The target was RNA polymerase subunit sigma from *Kibdelosporangium aridum*, possibly one domain of it, and the binder was a nanobody; residues are numbered sequentially along each chain.

Target sequence: MSLGDIVVSTIKPVVVRYCRARIGRQDGSFAVADLVAKETLHAVLRSLTAEREPLLAITYRMAVKNVAKELKGEPGCADAALNVSVLPDGEREVLILRAMCGLTAEQTAEAIGSTPADVRMAQHRALEKLRKSSQLDGRVTRFGHGATMETLSERC

Starting binder sequence, the first parent sequence: QVQLQESGGGLVQAGGSLRLSCAASGGTLVFSRVGWFRQAPGKEREFVAASNWNGGGTYYADSVRGRFTISRDNAKNTVYLEMNSLKPEDTAVYYCAAKLLLTADYSRPSAYNFWGQGTQVTVSS

The predicted pose of the binder on its target:
Amino acid sequence: MSLGDIVVSTIKPVVVRYCRARIGRQDGSFAVADLVAKETLHAVLRSLTAEREPLLAITYRMAVKNVAKELKGEPGCADAALNVSVLPDGEREVLILRAMCGLTAEQTAEAIGSTPADVRMAQHRALEKLRKSSQLDGRVTRFGHGATMETLSERC
Amino acid sequence: QVQLQESGGGLVQAGGSLRLSCAASGGTLVFSRVGWFRQAPGKEREFVAASNWNGGGTYYADSVRGRFTISRDNAKNTVYLEMNSLKPEDTAVYYCAAKLLLTADYSRPSAYNFWGQGTQVTVSS
């Protein structure tokens, strides 16, 4: 089994989930996000012989670059159910990597160049901000009525 | 293609020292962790030591703590195991192993993606 085959099988789920979380659906489909994920896998493979850093750090850097190129500086149309737009960029990234991509705190720290302690703290802060935001909205609207979720998703 | 090659094994008297080397090629430094395992005749392969690429984390089996030191030289793409105060029970084939993603499971052989061929260490009384 080649290094390329092992690398792809290892990172493909993470890359696909990251791109989908950042880009979201366009016209009801993840086709754009999945294309960016495919481009990201190719970019990682091209850099393997030249890179001297852990695989997840390379992977994250390429994914961020290709997502940014696709978004052209605009906020993504991430699934409205996540509501991550209320988070600082750093907390948003940690939450995506931990909750959406399924990385451990150790893996996330390796990807973003941080420590596991700081990753756990950032995730805690992100979740508390989302919980407080949901509770404030819940006082005005309720889940299951659709109005709040529809209003939040109108940006996409 | 990733290749790991151990060297530095041999025969040494009890109380002596050896340094094992593990040279990596074909995908160097994409690893998140490199580890050393050993297997004595008739026994299961057991964890010896591991080192994380980032964060400087190192881990040792209790049987070698204080006697063995794992280190790496990133310029040479090489990981070392310094073995001091060697005992006859350290006699084994020593394997270098590498993994692509960090997990909490640093001591199970199944957590490692790539393996070297092994080098024999024999410690005589």
């Amino acid at each position: 089994m080649s290094l390329g085959d092992i690398v792809v099988s290892t990172i493909k789920p993470v890359v696909v989930r990251y791109c989908r979380a950042r880009i979201g659906r366009q016209d009801g489909s993840f086709a754009v996000a999945d294309l960016v994920a495919k481009e990201t896998l190719h970019a990682v493979l091209r850099s393997l012989t030249a890179e001297r850093e852990p695989l997840l750090a390379i992977t994250y850097r390429m994914a961020v670059k290709n997502v940014a190129k696709e978004l052209k500086g605009e906020p993504g149309c991430a699934d409205a159910a996540l509501n991550v737009s209320v988070l600082p960029d750093g907390e948003r990234e940690v939450l995506i990597l931990r909750a959406m991509c399924g990385l451990t705190a150790e893996q996330t720290a390796e990807a973003i160049g941080s420590t596991p302690a700081d990753v756990r703290m950032a995730q805690h802060r992100a979740l508390e901000k989302l919980r407080k935001s949901s509770q404030l909205d819940g006082r005005v609207t309720r889940f299951g009525h659709g109005a709040t979720m529809e209003t939040l998703s109108e940006r996409c | 293609q990733v290749q790991l090659q151990e060297s530095g094994g041999g025969l040494v008297q009890a109380g002596g020292s050896l340094r094992l080397s593990c040279a990596a090629s074909g995908g160097t430094l994409v690893f998140s962790r490199v580890g050393w395992f050993r297997q004595a005749p008739g026994k299961e392969r057991e964890f010896v030591a591991a080192s994380n690429w980032n964060g400087g984390g190192t881990y040792y089996a209790d049987s070698v703590r204080g006697r063995f030191t794992i280190s790496r030289d990133n310029a040479k793409n090489t990981v070392y195991l310094e073995m001091n105060s060697l005992k006859p029970e350290d006699t084994a084939v020593y394997y270098c192993a590498a993994k692509l993603l960090l997990t909490a499971d640093y001591s199970r052989p199944s957590a490692y993606n790539f393996w070297g061929q092994g080098t024999q260490v024999t410690v005589s009384s």

The structures and the changes in binding described here were all computed by a model from predicted interfaces; none was measured.

The first candidate carried two substitutions, S32I in CDR1 and L100H in CDR3, and its predicted affinity was much lower than that of the parent sequence. In the parent, binder Ser32 hydrogen-bonded to target Glu110, and binder Leu100 packed against target Leu55. The model did not settle on a reliable placement for the variant, so its new contacts cannot be read. Isoleucine cannot replace a side-chain hydrogen bond and histidine is more polar than leucine, so either change may have hurt; the pair does not show which. The parent sequence was retained.

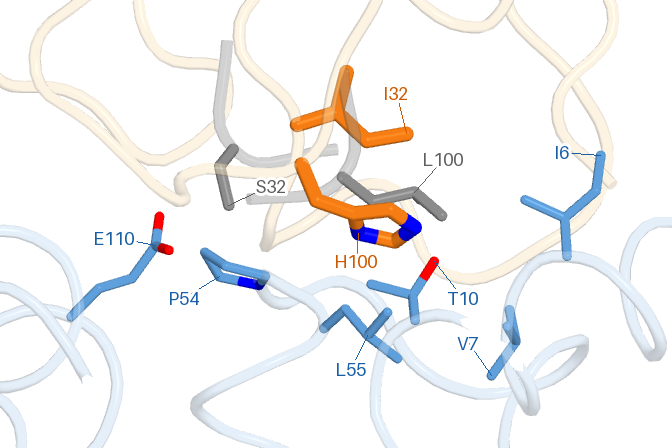
Close-up of S32I and L100H laid onto the earlier design's pose, with the old side chains gray, the new ones orange and target residues Ile6, Val7, Thr10, Pro54, Leu55 and Glu110 blue. These views use one predicted model apiece and draw its polar contacts as dashes; the description keeps to bonds found in a majority of the models.

The next candidate had the substitution A111V in CDR3, and predicted affinity was essentially unchanged. Neither binder Ala111 nor its replacement, Val111, made a steady contact with the target. The added bulk therefore had no visible partner, which is consistent with the neutral result. The parent sequence stayed as it was.

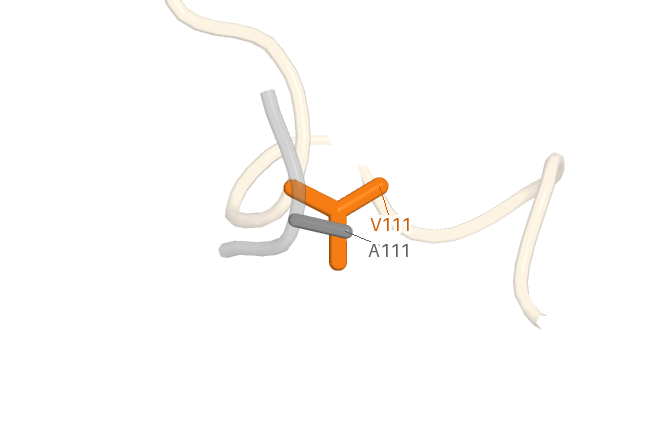
Close-up of A111V, where no target residue is near enough to be drawn.

G26P and L29I, both in CDR1, were combined in the following candidate, and the predicted effect was positive. Binder residue 26 had no steady target contact as either glycine or proline. At position 29, leucine had only grazed target Arg52, Glu53 and Pro54, whereas isoleucine packed against target Leu3. Pairing one apolar side chain with another probably helped, but the contribution of Pro26 was not isolated. Both substitutions entered the new parent sequence.

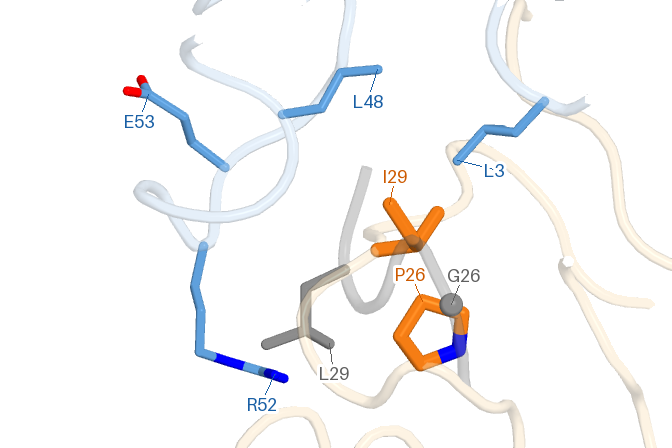
Close-up of G26P and L29I with target residues Leu3, Leu48, Arg52 and Glu53.

A candidate with A104S, in CDR3, had about the same predicted affinity as the parent. Binder Ala104 had no steady contact with the target, and Ser104 gained none. The serine hydroxyl found no partner on the target, so little change would be expected. The substitution was not carried forward.

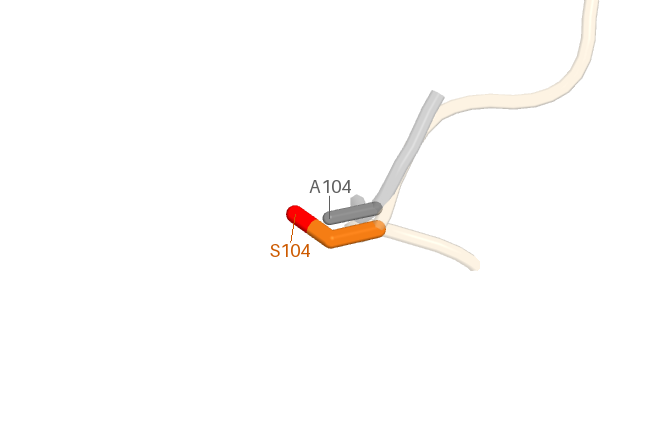
Close-up of A104S, with no target residue near enough to be drawn.

K99V, another CDR3 substitution, was tested next, and predicted affinity was higher. The contacts do not explain this: neither binder Lys99 nor binder Val99 touched the target steadily. The exchange removed a positive charge and left a smaller, apolar side chain, but how that helped cannot be seen at the interface. Val99 became part of the parent sequence.

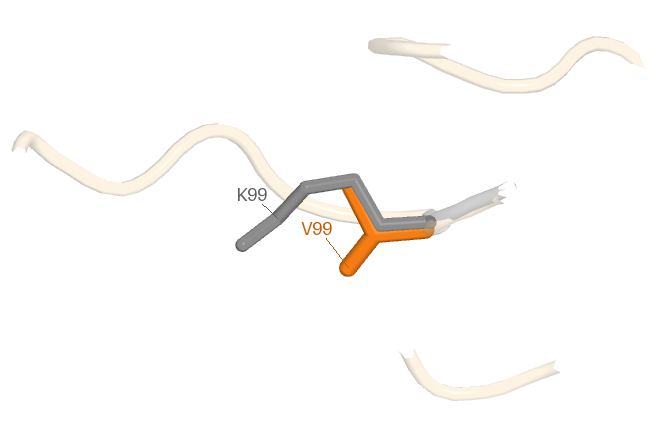
Close-up of K99V, with no target residue near enough to be drawn.

In the candidate that followed, the substitution was L101V in CDR3, and its predicted effect was positive. Binder Leu101 had packed on target Thr10, Leu56 and Gln107. Val101 kept all three contacts and added target Leu55. Valine is smaller but still apolar, so it could remain in this largely apolar site; the extra contact is a modest clue to the gain rather than proof of its cause. The parent sequence now carried Val101.

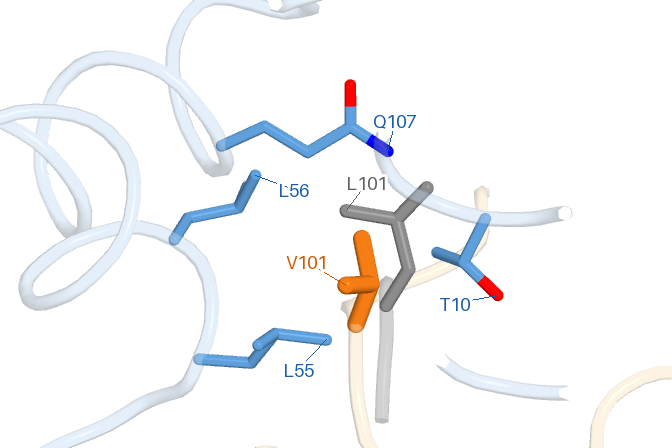
Close-up of L101V with target residues Thr10, Leu55, Leu56 and Gln107.

D105T, in CDR3, gave a candidate whose predicted affinity was about equal to the parent's. Binder Asp105 made no steady target contact, and neither did Thr105. Losing a negative charge apparently mattered little where no target residue was engaged. Asp105 was kept.

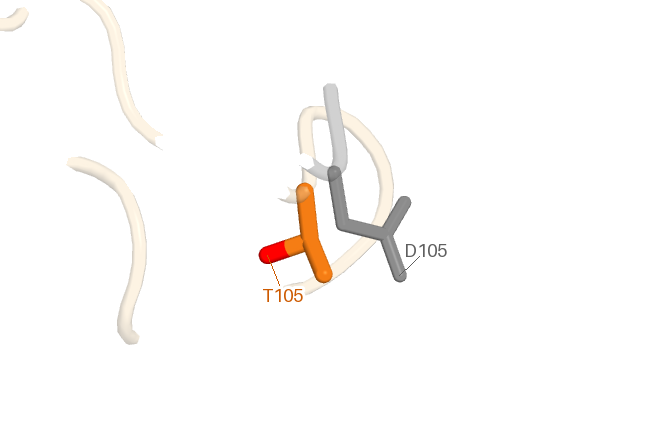
Close-up of D105T, with no target residue near enough to be drawn.

The substitution V99K put lysine back at CDR3 position 99, and predicted affinity was lower. As before, neither side chain had a steady contact with the target. The result agrees with the earlier exchange in the opposite direction, so the preference for valine over lysine appeared twice, although the contacts still give no reason for it. Val99 remained in the parent sequence.

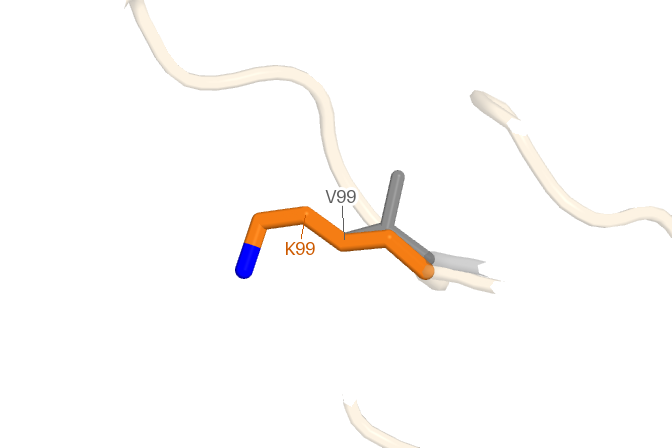
Close-up of V99K, with no target residue near enough to be drawn.

With L102I, in CDR3, the candidate showed no appreciable change in predicted affinity. Binder Leu102 packed on target Glu106, and its backbone hydrogen-bonded to target Gln107. Ile102 preserved both interactions. Leucine and isoleucine are similar in size and both apolar, which fits the neutral outcome. The parent sequence kept Leu102.

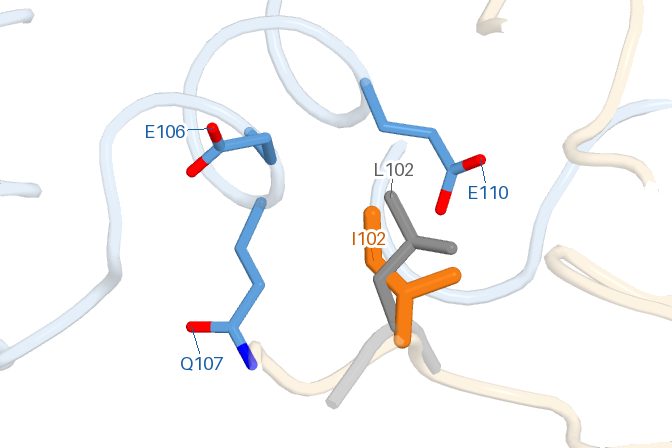
Close-up of L102I with target residues Glu106, Gln107 and Glu110.

Two substitutions, I29L in CDR1 and L102Q in CDR3, made up the next candidate, and its predicted affinity was higher. In the current parent, binder Ile29 made only light contact with target Leu3, Leu48 and Thr49; Leu29 packed firmly on Leu3 and Leu48. Gln102 gave up the packing on target Glu106 but kept the backbone hydrogen bond to target Gln107. Binder Pro26 also came to pack on target Thr49. A polar side chain may suit the charged and polar surroundings of position 102, but the gain belongs to the pair and cannot be divided. Both substitutions were carried forward.

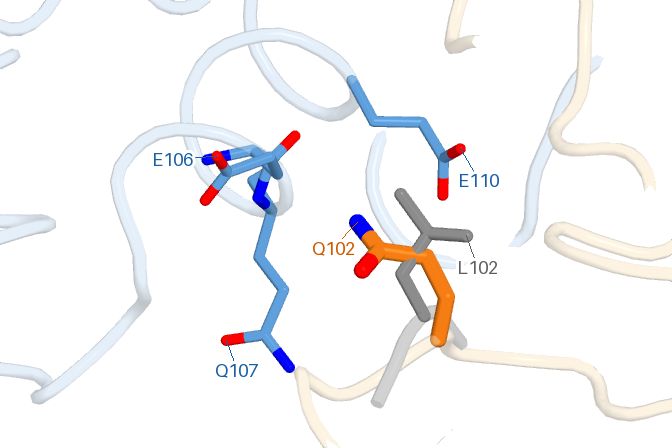
Close-up of the L102Q site with target residues Glu106, Gln107 and Glu110.

V101L restored leucine at CDR3 position 101, and the candidate was predicted to bind about as well as the parent sequence. Binder Val101 packed on target Thr10, Leu55, Leu56 and Gln107; Leu101 lost the contact with Leu55 and kept the others. Both residues are apolar, which may be why either was accepted. The earlier advantage of valine did not reappear in this changed background, so it should be held loosely. Val101 was retained.

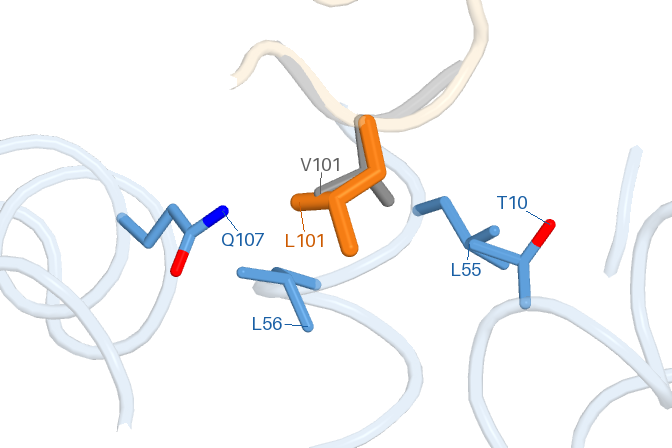
Close-up of V101L with target residues Thr10, Leu55, Leu56 and Gln107.

The candidate combining L29Q in CDR1 with F114V in CDR3 had a much lower predicted affinity. Binder Leu29 had packed on target Leu3 and Leu48, and binder Phe114 on target Ile6; neither replacement made a steady contact. The predicted pose shifted, and two neighboring interactions vanished: the backbone hydrogen bond from binder Gly27 to target Arg52 and the packing of binder Asn113 on target Ile6. Polar glutamine and the smaller valine each plausibly weakened apolar packing, but their effects were not separated. The parent sequence was unchanged.

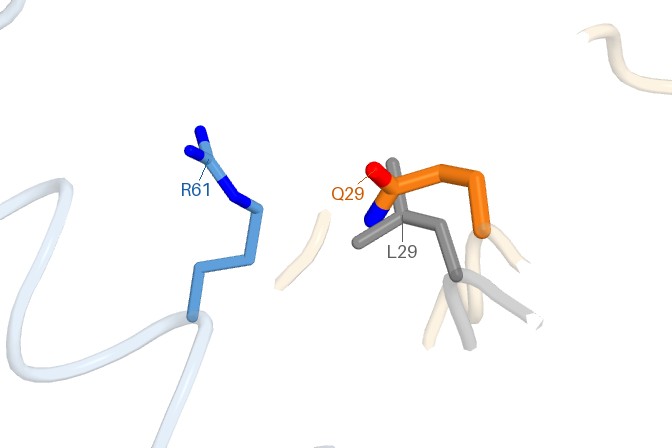
Close-up of L29Q with the old binder laid onto the new pose and target residue Arg61 drawn.

G27E in CDR1 and Q102K in CDR3 were introduced together, and predicted affinity was nearly the same as the parent's. Binder Gly27 lost its backbone hydrogen bond to target Arg52, and Glu27 came only marginally close to that residue. Lys102 retained the backbone hydrogen bond to target Gln107 and formed a salt bridge with target Glu110, while binder Thr28 newly packed on Arg52. These gains and losses may have offset one another, though the pair cannot confirm it. Neither substitution was adopted.

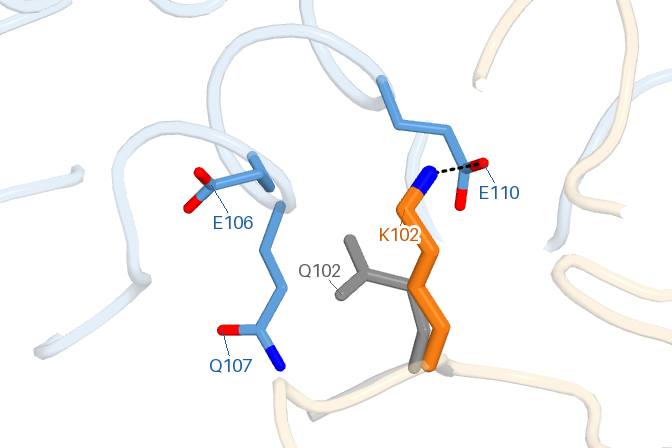
Close-up of the Q102K site with target residues Glu106, Gln107 and Glu110.

V101Y, in CDR3, gave a candidate with lower predicted affinity. Binder Tyr101 still packed on target Thr10, Leu56 and Gln107, but the contact with Leu55 was gone. Elsewhere, binder Pro26 no longer packed on target Thr49, Leu29 lost Leu3, and Asn113 lost Ile6. Tyrosine is much larger than valine or leucine and carries a polar hydroxyl, so it probably fitted this site less well. Val101 stayed in the parent sequence.

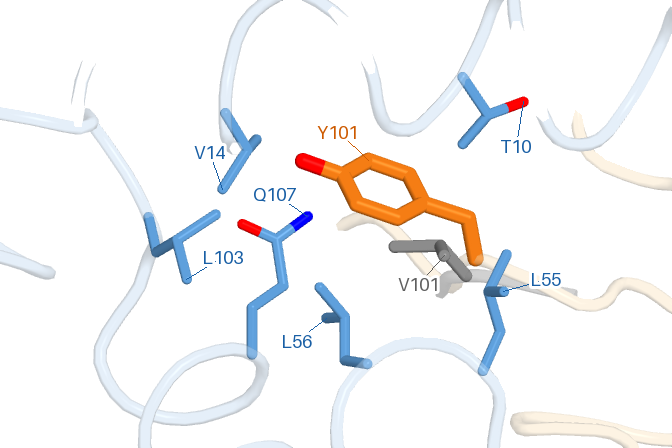
Close-up of V101Y with target residues Thr10, Val14, Leu55, Leu56, Leu103 and Gln107.

For N113S, in CDR3, predicted affinity did not change appreciably. Binder Asn113 packed on target Ile6, while the smaller Ser113 made only slight contact with it. The backbone hydrogen bond from binder Gly27 to target Arg52 disappeared, and binder Thr28 gained packing on Arg52. The small loss at Ile6 seems to have carried little weight. Asn113 was kept.

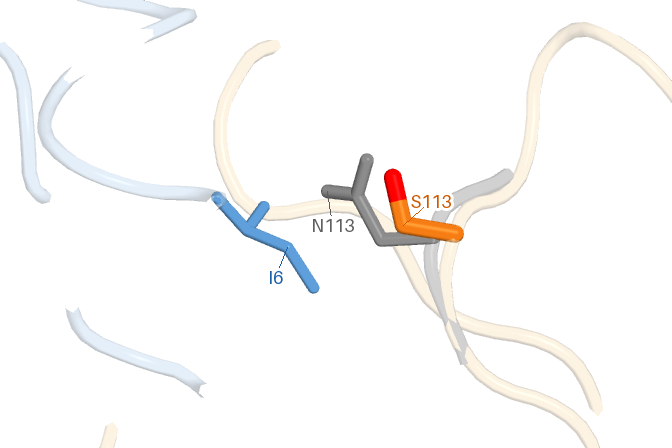
Close-up of N113S with target residue Ile6.

A candidate with N113D, at the same CDR3 position, also matched the parent in predicted affinity. Like binder Asn113, Asp113 packed on target Ile6. The two side chains are close in size, and the added negative charge had no evident effect. The parent sequence was again left alone.

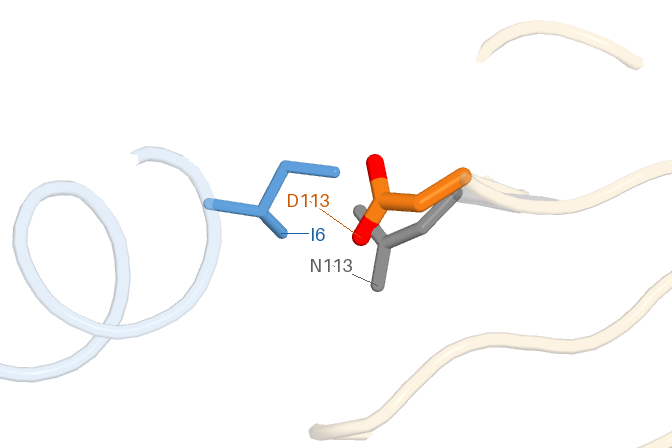
Close-up of N113D with target residue Ile6.

The substitution S32N, in CDR1, had a negative predicted effect. Both binder Ser32 and its replacement, Asn32, hydrogen-bonded to target Glu110, so the listed contacts do not account for the drop. Asparagine is larger than serine, and the site may have little room for the extra bulk. Ser32 was retained.

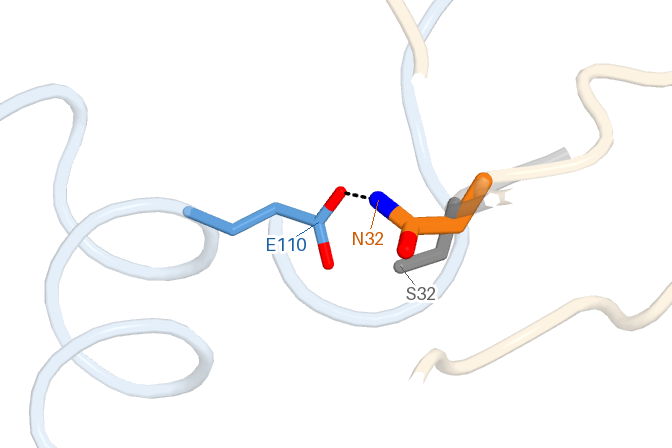
Close-up of S32N with target residue Glu110.

T28V and S32R, both in CDR1, were combined in another candidate, and predicted affinity was much lower. The side chain of binder Thr28 had hydrogen-bonded to the backbone of target Thr49; Val28 packed on target Thr49 and Arg52 instead. Arg32 packed on target Glu110 and formed a salt bridge with it, yet binder Pro26 lost its packing on Thr49. Valine cannot make the side-chain hydrogen bond that threonine made, and arginine is far bulkier than serine; either could have contributed. Neither was carried forward.

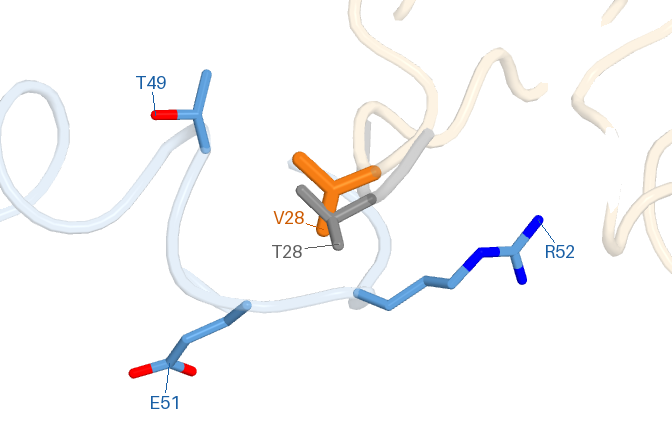
Close-up of the T28V site with target residues Thr49, Glu51 and Arg52.

The best design overall was therefore the parent sequence established by I29L and L102Q. It differed from the starting binder by G26P, K99V, L101V and L102Q, with Leu29 back at its original identity, and its predicted affinity was much higher than the starting binder's.

Best binder sequence: QVQLQESGGGLVQAGGSLRLSCAASPGTLVFSRVGWFRQAPGKEREFVAASNWNGGGTYYADSVRGRFTISRDNAKNTVYLEMNSLKPEDTAVYYCAAVLVQTADYSRPSAYNFWGQGTQVTVSS

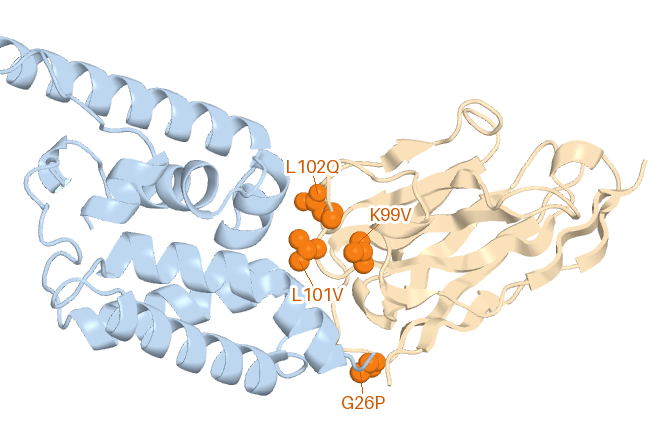
The whole complex, with the target pale blue, the binder pale orange and the side chains that differ from the start shown as orange spheres.

For this target, the predictions favor apolar side chains facing its apolar patches. Leucine at binder position 29 meets Leu3 and Leu48, leucine at 100 meets Leu55, and phenylalanine at 114 meets Ile6. Polar or smaller replacements there appeared only in pairs that fared badly, so the need for each residue is likely but unproven. Position 101 favors valine or leucine against Thr10, Leu55 and Leu56, and tyrosine is best avoided.

Near Glu110, a small hydrogen-bonding serine at position 32 is favored. Asparagine alone was predicted to be worse, and isoleucine and arginine occurred only in strongly unfavorable pairs; even a salt bridge did not rescue the arginine pair. Threonine at 28 can hydrogen-bond to the backbone of Thr49, though its value was not isolated. Position 102 is more permissive, since its backbone hydrogen bond to Gln107 persisted with leucine, isoleucine, glutamine and lysine. Valine is favored over lysine at 99 for reasons the contacts do not show. Proline at 26 accompanied a gain but was never tested alone. Positions 104, 105, 111 and 113 tolerated the changes tried, so they offer less leverage than the apolar contacts and Ser32.